Nanobody substitutions against the RecA-dependent nuclease Ref

The target is the recombination enhancement protein, a RecA-dependent nuclease, and the sequence used may represent one domain of it.

Target sequence: MVRKKKSVLTSDWEFCYLCGQQAECTHHVFGGSRRRTSTAEGFQVPLCNRCHNMSDNSVHFNRALELDLKQRCQAAYEKKHTREEFIKLIGRNYLE

Starting nanobody (VHH) sequence: EVQLVESGGGLVQAGGSLRLSCVASGITLNDFFMAWYRQPPGNERDWVATIFGELTRYADSVKGRFTVSRDNAKNTLYLQMNSLEPEDTATYYCWDGENRIWGQGTLVTVSS

Computed backbone of the complex, before any changes:
Amino acid sequence: MVRKKKSVLTSDWEFCYLCGQQAECTHHVFGGSRRRTSTAEGFQVPLCNRCHNMSDNSVHFNRALELDLKQRCQAAYEKKHTREEFIKLIGRNYLE
Amino acid sequence: EVQLVESGGGLVQAGGSLRLSCVASGITLNDFFMAWYRQPPGNERDWVATIFGELTRYADSVKGRFTVSRDNAKNTLYLQMNSLEPEDTATYYCWDGENRIWGQGTLVTVSS
Repeated sequence: MVRKKKSVLTSDWEFCYLCGQQAECTHHVFGGSRRRTSTAEGFQVPLCNRCHNMSDNSVHFNRALELDLKQRCQAAYEKKHTREEFIKLIGRNYLE
Repeated sequence: EVQLVESGGGLVQAGGSLRLSCVASGITLNDFFMAWYRQPPGNERDWVATIFGELTRYADSVKGRFTVSRDNAKNTLYLQMNSLEPEDTATYYCWDGENRIWGQGTLVTVSS
């Protein structure tokens, strides 16, 4: 049985979080070794394939957007948890 | 009521220019993700340009011809369209990522 996907940023899984077009994939805001944590804590959003690939070759734009999403996830988490708990969970502080 | 209202569309000859405006009301625009899209007649809505803070990205088909900008003091997003081509004919929509809302669109028709 498929469980409803969890996000701390949005409850709308039908449409891309960034552009409002049809969602095509799940973007895990903290990737790599933190991907399972992103799934468990809801640090994830629906994206369309264009937004997910970020096919623009502007590294600066992509870095700024990734940082903003990480900051939003930390802020949402800290509504119910401490900053120390977030740092234990993710390994880094993105706020300040 | 929160809404975005696009304006500045119209009929223009190929090679001409138009400036579209998207005025926000009921909210204050900030530095988060905003974008322009267009829907050509009989086609799906296509991404045109994105602004995040002062950083910008463009679809390949409009690079060098279109410029997105934002004036937070006027609560307005702009799209400057130069060197217009008939394939730029579409209804243009703005998208506000913070509030996740669309405008109602403004029609641009580019004739040969």

The site on the target has a loop portion, made of T10, D12, F15 through Q21 and N57, and a helical portion, made of R50, H60, F61, A64, L65, D68, L69 and R72. Both chains are numbered sequentially, so nanobody positions follow no antibody numbering scheme.

All structures and binding effects described here are computed predictions, not experimental measurements. Each candidate is built on and compared with the template, the best design at that point, which begins as the starting nanobody. Substitutions are always in the binder.

1. The first candidate combines T50->I and R57->Y in CDR2 with R100->Y in CDR3. In the template, T50 rests against target F61, and R57 touches target M54 and F61 while forming a salt bridge with D56. Binder R100 pairs with target D12, lies against Y17 and hydrogen-bonds to the backbone of C16 and Y17. Predicted affinity decreases sharply, and the starting design remains the template. No reliable binding arrangement emerges. Removing both positive charges is a plausible cause, but the three substitutions cannot be separated here.

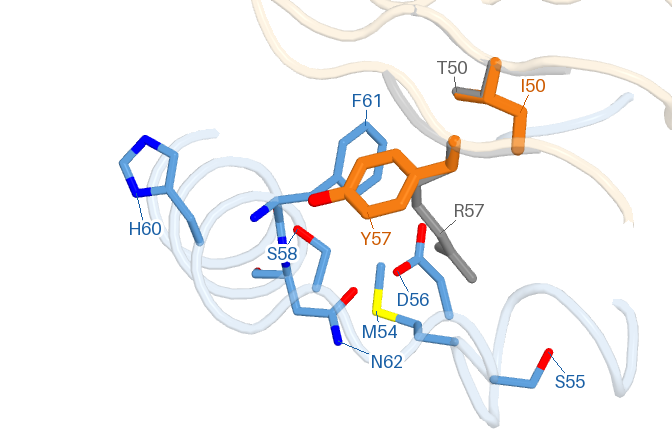
R57->Y and T50->I, overlaid on the template's pose near target M54, D56, H60 and F61, with old side chains in gray, new ones in orange and target residues in blue. In every panel, a dashed line is a polar contact in that particular model; the discussion ignores those that don't recur across predictions.

2. R57->L is tested alone, replacing the CDR2 arginine that reaches target M54, D56 and F61. The substitution is expected to hurt binding and is dropped. The model cannot place this candidate with confidence. Leucine is shorter and purely hydrophobic, so the result suggests that this partly polar edge of the site prefers a long side chain with a charged or hydrogen-bonding tip.

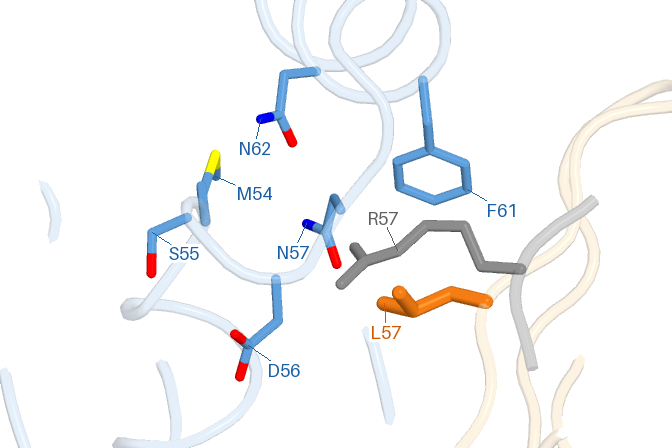
R57->L beside target M54, D56, N57 and F61.

3. N30->G and D31->N in CDR1 accompany F52->V in CDR2. Neither N30 nor D31 touches the target consistently, whereas F52 sits against the helical surface of target F61, A64, L65 and D68. This candidate comes out far behind in the prediction, with its placement unresolved, and the template stays. Valine would cover much less of that largely hydrophobic surface, which makes it the likeliest culprit. The CDR1 substitutions could also matter, since glycine makes a loop more flexible.

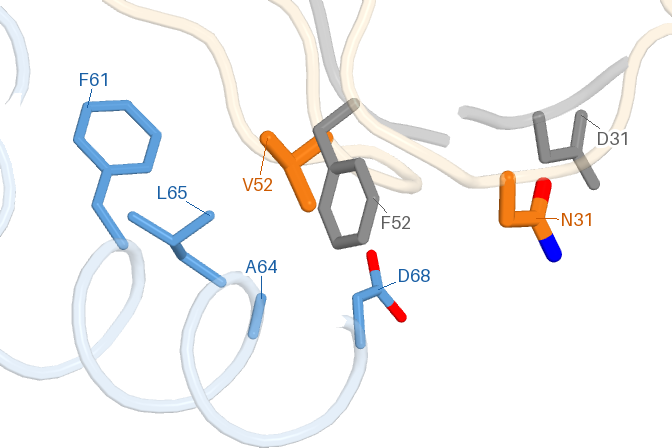
F52->V and D31->N, with target F61, A64, L65 and D68.

4. F52->Y adds a hydroxyl to the CDR2 ring that contacts target F61, A64, L65 and D68. Predicted binding is reduced, so phenylalanine is kept. There is no dependable model of the new contacts. One reasonable inference is that the ring fits closely, leaving the hydroxyl short of room or of a partner to replace the water it would shed.

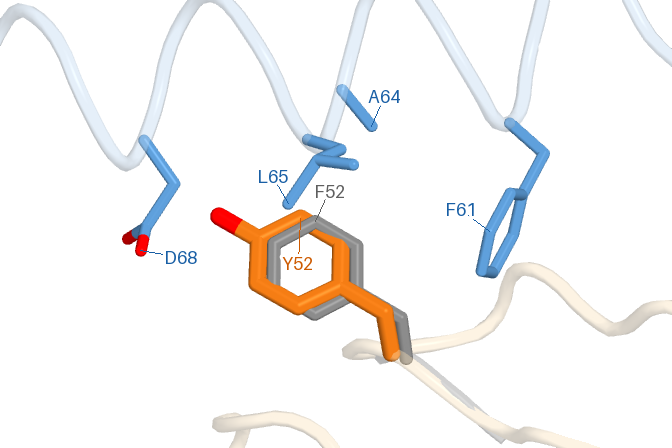
F52->Y at the target surface formed by F61, A64, L65 and D68.

5. R100->Y now appears by itself. The CDR3 arginine it replaces makes the salt bridge to target D12, contacts Y17 and donates hydrogen bonds to the backbone of C16 and Y17. The substitution is predicted to diminish binding greatly and is discarded. The complex is too uncertain to interpret, but tyrosine cannot supply either the charge or the spread of hydrogen-bond donors that a guanidinium group offers the target loop. This loss alone could account for candidate 1.

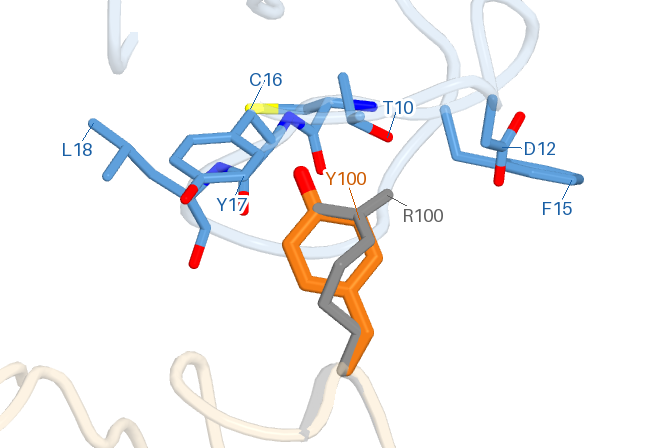
R100->Y, superimposed on the template's pose beside target D12, F15, C16 and Y17.

6. The substitutions are M34->Q in CDR1 and L55->F and R57->K in CDR2. M34 has no persistent target contact, L55 touches target H60 and F61, and R57 meets target M54, D56 and F61. Predicted affinity increases, and this candidate becomes the template with all three substitutions. Q34 also stays clear of the target, while F55 keeps H60 and F61 and extends to A64. Binder K57 gives up the D56 salt bridge to contact and hydrogen-bond with target N57, although it lies near the like charge of target R50. Elsewhere, binder F32 gains target Y17, F33 gains L65 and Y37 hydrogen-bonds to R50, while binder T50 leaves target F61. Broader coverage of the helix may explain the gain, but no single substitution can be credited. The D56 salt bridge is evidently dispensable in this setting.

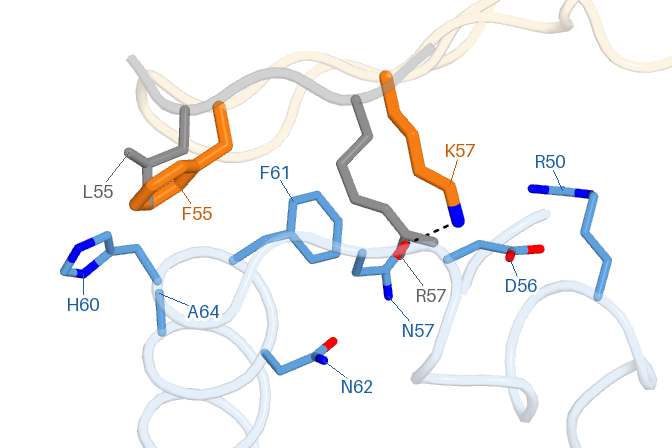
R57->K and L55->F among target R50, D56, N57, H60, F61 and A64.

7. E98->Y replaces the CDR3 glutamate that forms a salt bridge with target R72. Predicted binding is strongly reduced, and the template is unchanged. The model finds no convincing way to dock the candidate. Tyrosine can lie against an arginine but cannot balance its charge, so the ion pair probably helps hold CDR3 on the helical portion of the site.

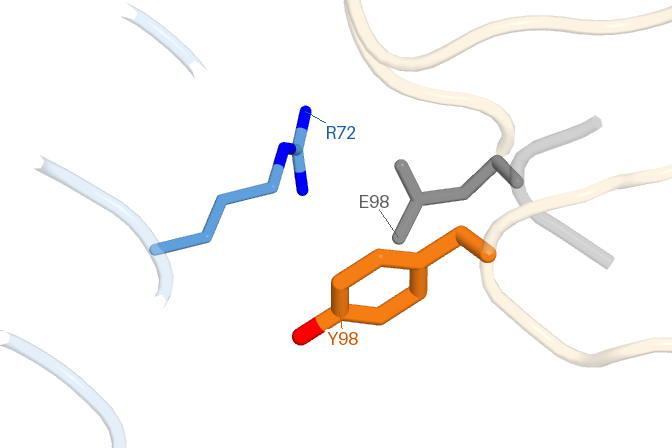
E98->Y next to target R72.

8. G97->A adds a methyl group in CDR3, where the glycine only grazes target Y17 and L18. The candidate comes out ahead in the prediction, and A97 is carried forward in the new template. Alanine now nestles against target L18, while binder K57 loses its close packing with target N57. The methyl probably fills a small gap beside the leucine, and it may also stiffen the binder loop.

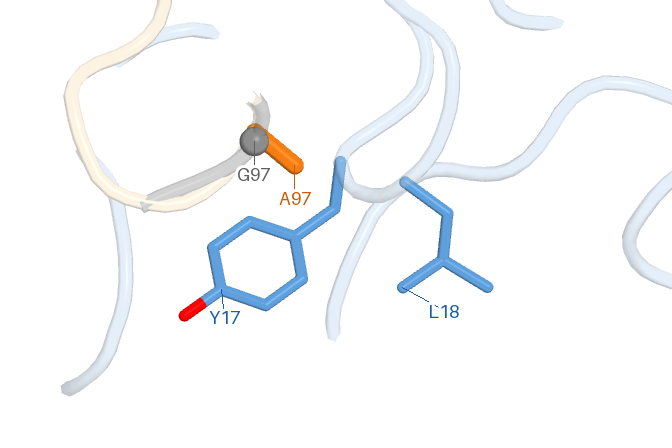
G97->A beside target Y17 and L18.

9. F33->Y in CDR1, F52->Y in CDR2 and A97->T in CDR3 each introduce a hydroxyl. In the template, F33 spans target L18, F61 and L65, F52 covers F61, A64 and L65, and A97 meets L18. Together they are expected to hurt binding badly, and none is retained. No trustworthy pose is available. All three positions face hydrophobic side chains, where polar groups are likely to be costly. F52->Y is already unfavorable alone in candidate 4, and the part played by F33->Y is unknown.

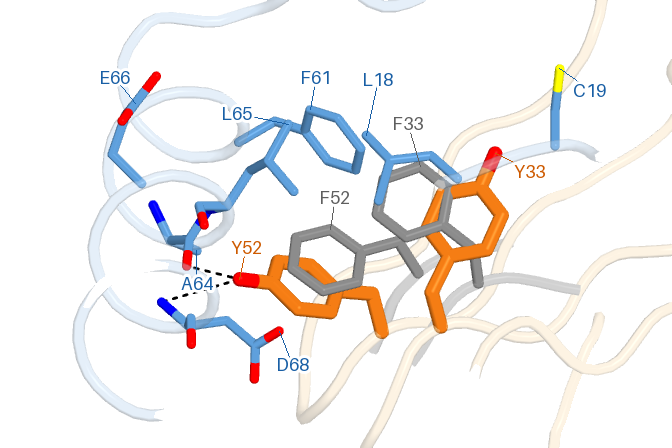
F52->Y and F33->Y, with target L18, C19, F61, A64, L65 and D68.

10. Three substitutions fall in CDR2: T50->E, F52->W and F55->H. Binder T50 now has no regular target contact, F52 lies on target F61, A64 and L65, and F55 on H60, F61 and A64. Predicted affinity falls steeply, so the template stands. Binder E50 does form a salt bridge with target R50, and W52 keeps the old contacts and reaches D68. However, H55 retains only F61, and binder K57 loses the contact it has with F61 in the template. Thinner coverage of the helix, or the cost of desolvating the glutamate, may outweigh the new ion pair. A new salt bridge does not guarantee a better prediction.

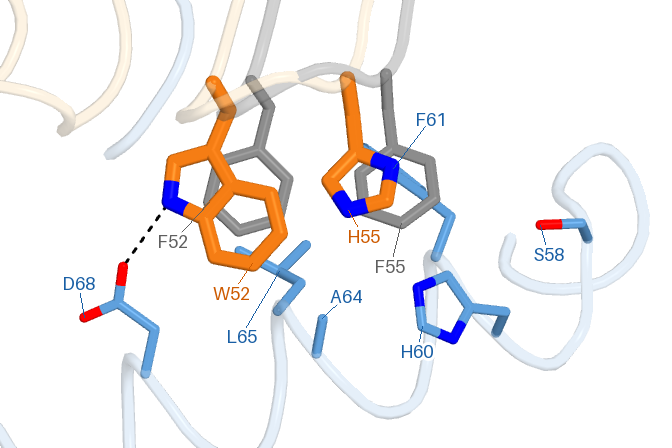
F52->W and F55->H against target H60, F61, A64, L65 and D68.

11. G53->K places a long, positive side chain at a CDR2 position that has no lasting contact with the target. This is predicted to boost binding, and the candidate takes over as the template. K53 forms a salt bridge with target D68. The likely advantage is that it adds a complementary charge at the border of the hydrophobic patch without sacrificing an existing side chain.

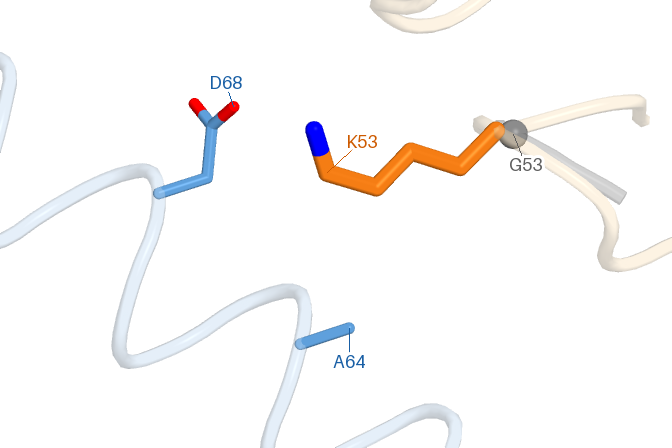
G53->K near target A64 and D68.

12. F32->Q in CDR1 is combined with W95->T and A97->F in CDR3. F32 bridges the two portions of the site by touching target Y17, L18, D68 and R72. W95 lies over target C19 and G20 and hydrogen-bonds to the backbone of L18, the residue that A97 also touches. The prediction puts this candidate well behind the template, and it is set aside. Its binding geometry is undetermined. Removing two aromatic side chains and enlarging a small one could each disrupt the fit around L18, and their shares cannot be assigned.

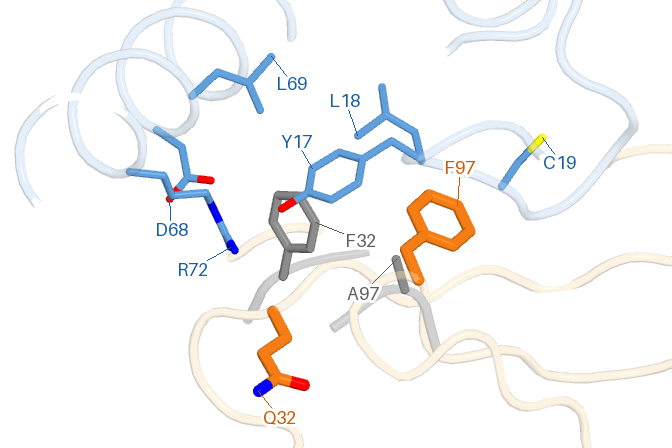
F32->Q and A97->F, with target Y17, L18, C19, D68 and R72.

13. A97->T is tested alone at the CDR3 position whose methyl contacts target L18. Predicted affinity decreases markedly, and alanine stays. T97 still touches L18 and gains a hydrogen bond to its backbone, but binder W95 loses its own bond to that backbone. Binder R100 also loses a hydrogen bond that it makes to the backbone of target F15 in the template, and W102 loses contact with target G20. The branched side chain appears to disturb the surrounding fit, gaining a local interaction at its neighbors' expense.

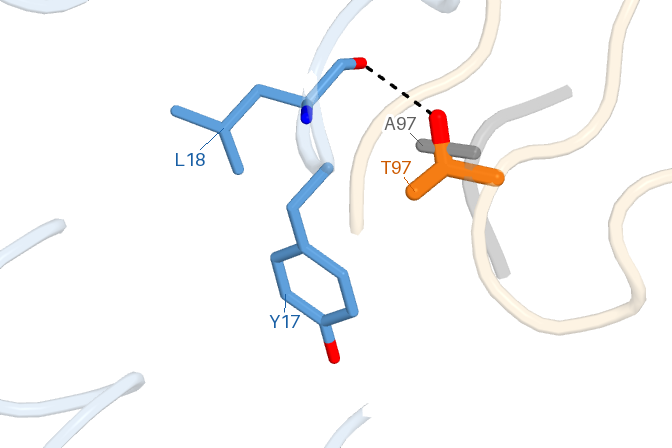
A97->T beside target Y17 and L18.

14. F32->W enlarges the CDR1 ring that contacts target Y17, L18, D68 and R72. Predicted binding is reduced, and the template keeps F32. Tryptophan holds on to Y17, L18 and R72 but no longer touches D68. The larger ring may have to sit differently between loop and helix, so extra aromatic area need not give a closer fit.

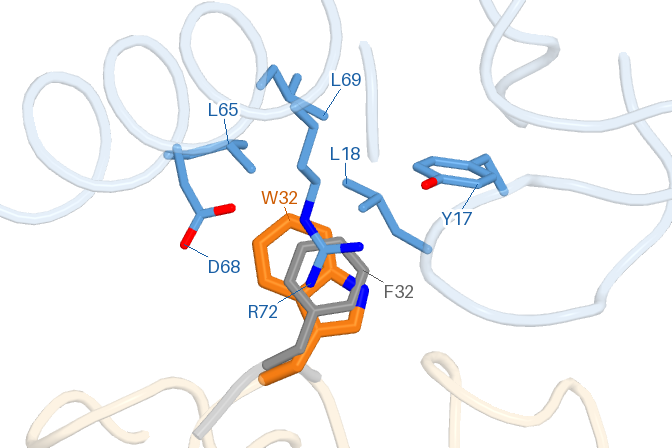
F32->W among target Y17, L18, D68 and R72.

15. K53->Q is joined by F55->L and K57->R, which restore two starting residues in CDR2. In the template, K53 pairs with target D68 and F55 covers H60, F61 and A64. Binder K57 hydrogen-bonds to target N57, touches N57 and F61, and lies near R50. The set is predicted to diminish binding substantially and is not adopted. Q53 only brushes A64 and D68, and L55 no longer reaches A64. Binder R57 keeps the lysine's contacts with target N57 and F61 without regaining the D56 salt bridge. The contacts therefore point to positions 53 and 55, though only candidate 11 isolates either one.

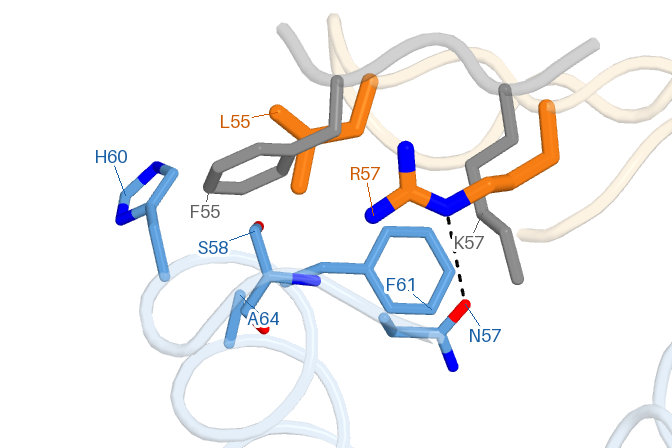
K57->R and F55->L near target N57, H60, F61 and A64.

16. A97->F, part of candidate 12, is now made alone, replacing the CDR3 methyl against target L18 with a benzyl group. It is expected to hurt binding severely, and the template is retained. The model settles on no credible complex. Taken with the glycine and threonine results, this suggests a space that suits a methyl and little more. This substitution could by itself explain candidate 12, which therefore says little about positions 32 and 95.

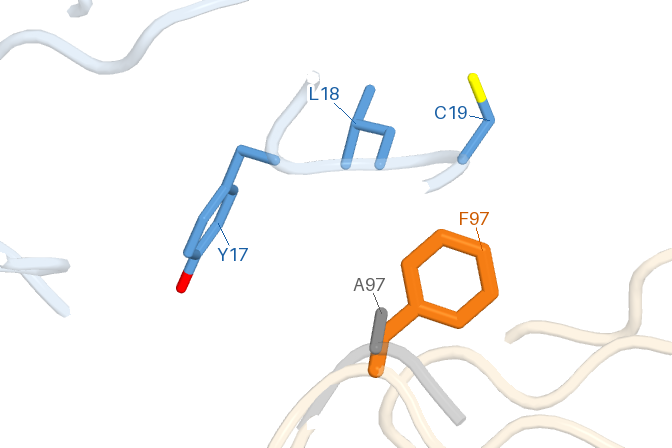
A97->F beside target Y17, L18 and C19.

17. F32->I in CDR1, F55->I in CDR2 and A97->L in CDR3 all introduce branched aliphatic side chains. F32 contacts target Y17, L18, D68 and R72, F55 contacts H60, F61 and A64, and A97 contacts L18. Predicted binding is much reduced, leaving the template in place. The new contacts cannot be modelled reliably. Crowding by leucine would agree with the other enlargements of A97, and losing two flat rings may add to the cost.

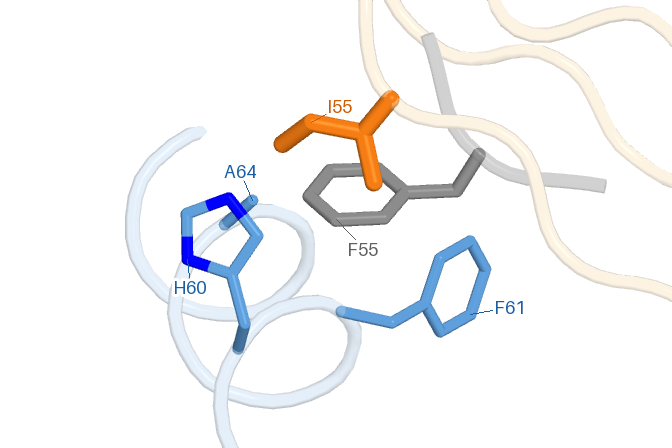
F55->I at target H60, F61 and A64.

The best design overall is candidate 11, which carries M34->Q, G53->K, L55->F, R57->K and G97->A. Its predicted binding is far better than that of the starting nanobody, and its interface is modelled with confidence.

Final nanobody sequence: EVQLVESGGGLVQAGGSLRLSCVASGITLNDFFQAWYRQPPGNERDWVATIFKEFTKYADSVKGRFTVSRDNAKNTLYLQMNSLEPEDTATYYCWDAENRIWGQGTLVTVSS

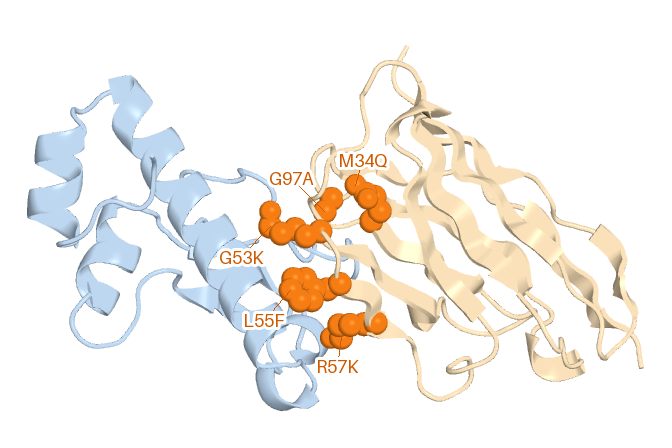
The whole final complex, with the target in pale blue, the binder in pale orange and the side chains that differ from the start as orange spheres.

Against this target, the predictions favor aromatic coverage of the hydrophobic surface formed by L18, F61, A64 and L65, supplied by binder F32, F33, F52 and F55. Phenylalanine is preferred to tryptophan at 32 and to tyrosine at 52, while the evidence at 33 and 55 comes only from combined substitutions. At binder position 97, alanine fits against target L18 better than glycine, threonine or phenylalanine. Binder W95 and W102 lie along the neighboring target loop, with framework Y37 at target C19 and Q21 and W47 at R50, though none of these is tested alone.

Around that core, the predictions favor complementary charges: binder R100 for target D12 and the F15 to Y17 backbone, E98 for target R72, and K53 for target D68. Binder position 57 appears to suit a long, polar side chain such as lysine or arginine. They disfavor replacing R100 or E98 with tyrosine, adding hydroxyls against the hydrophobic patch, enlarging position 97 beyond alanine, and gaining a new polar contact at the cost of those already in place.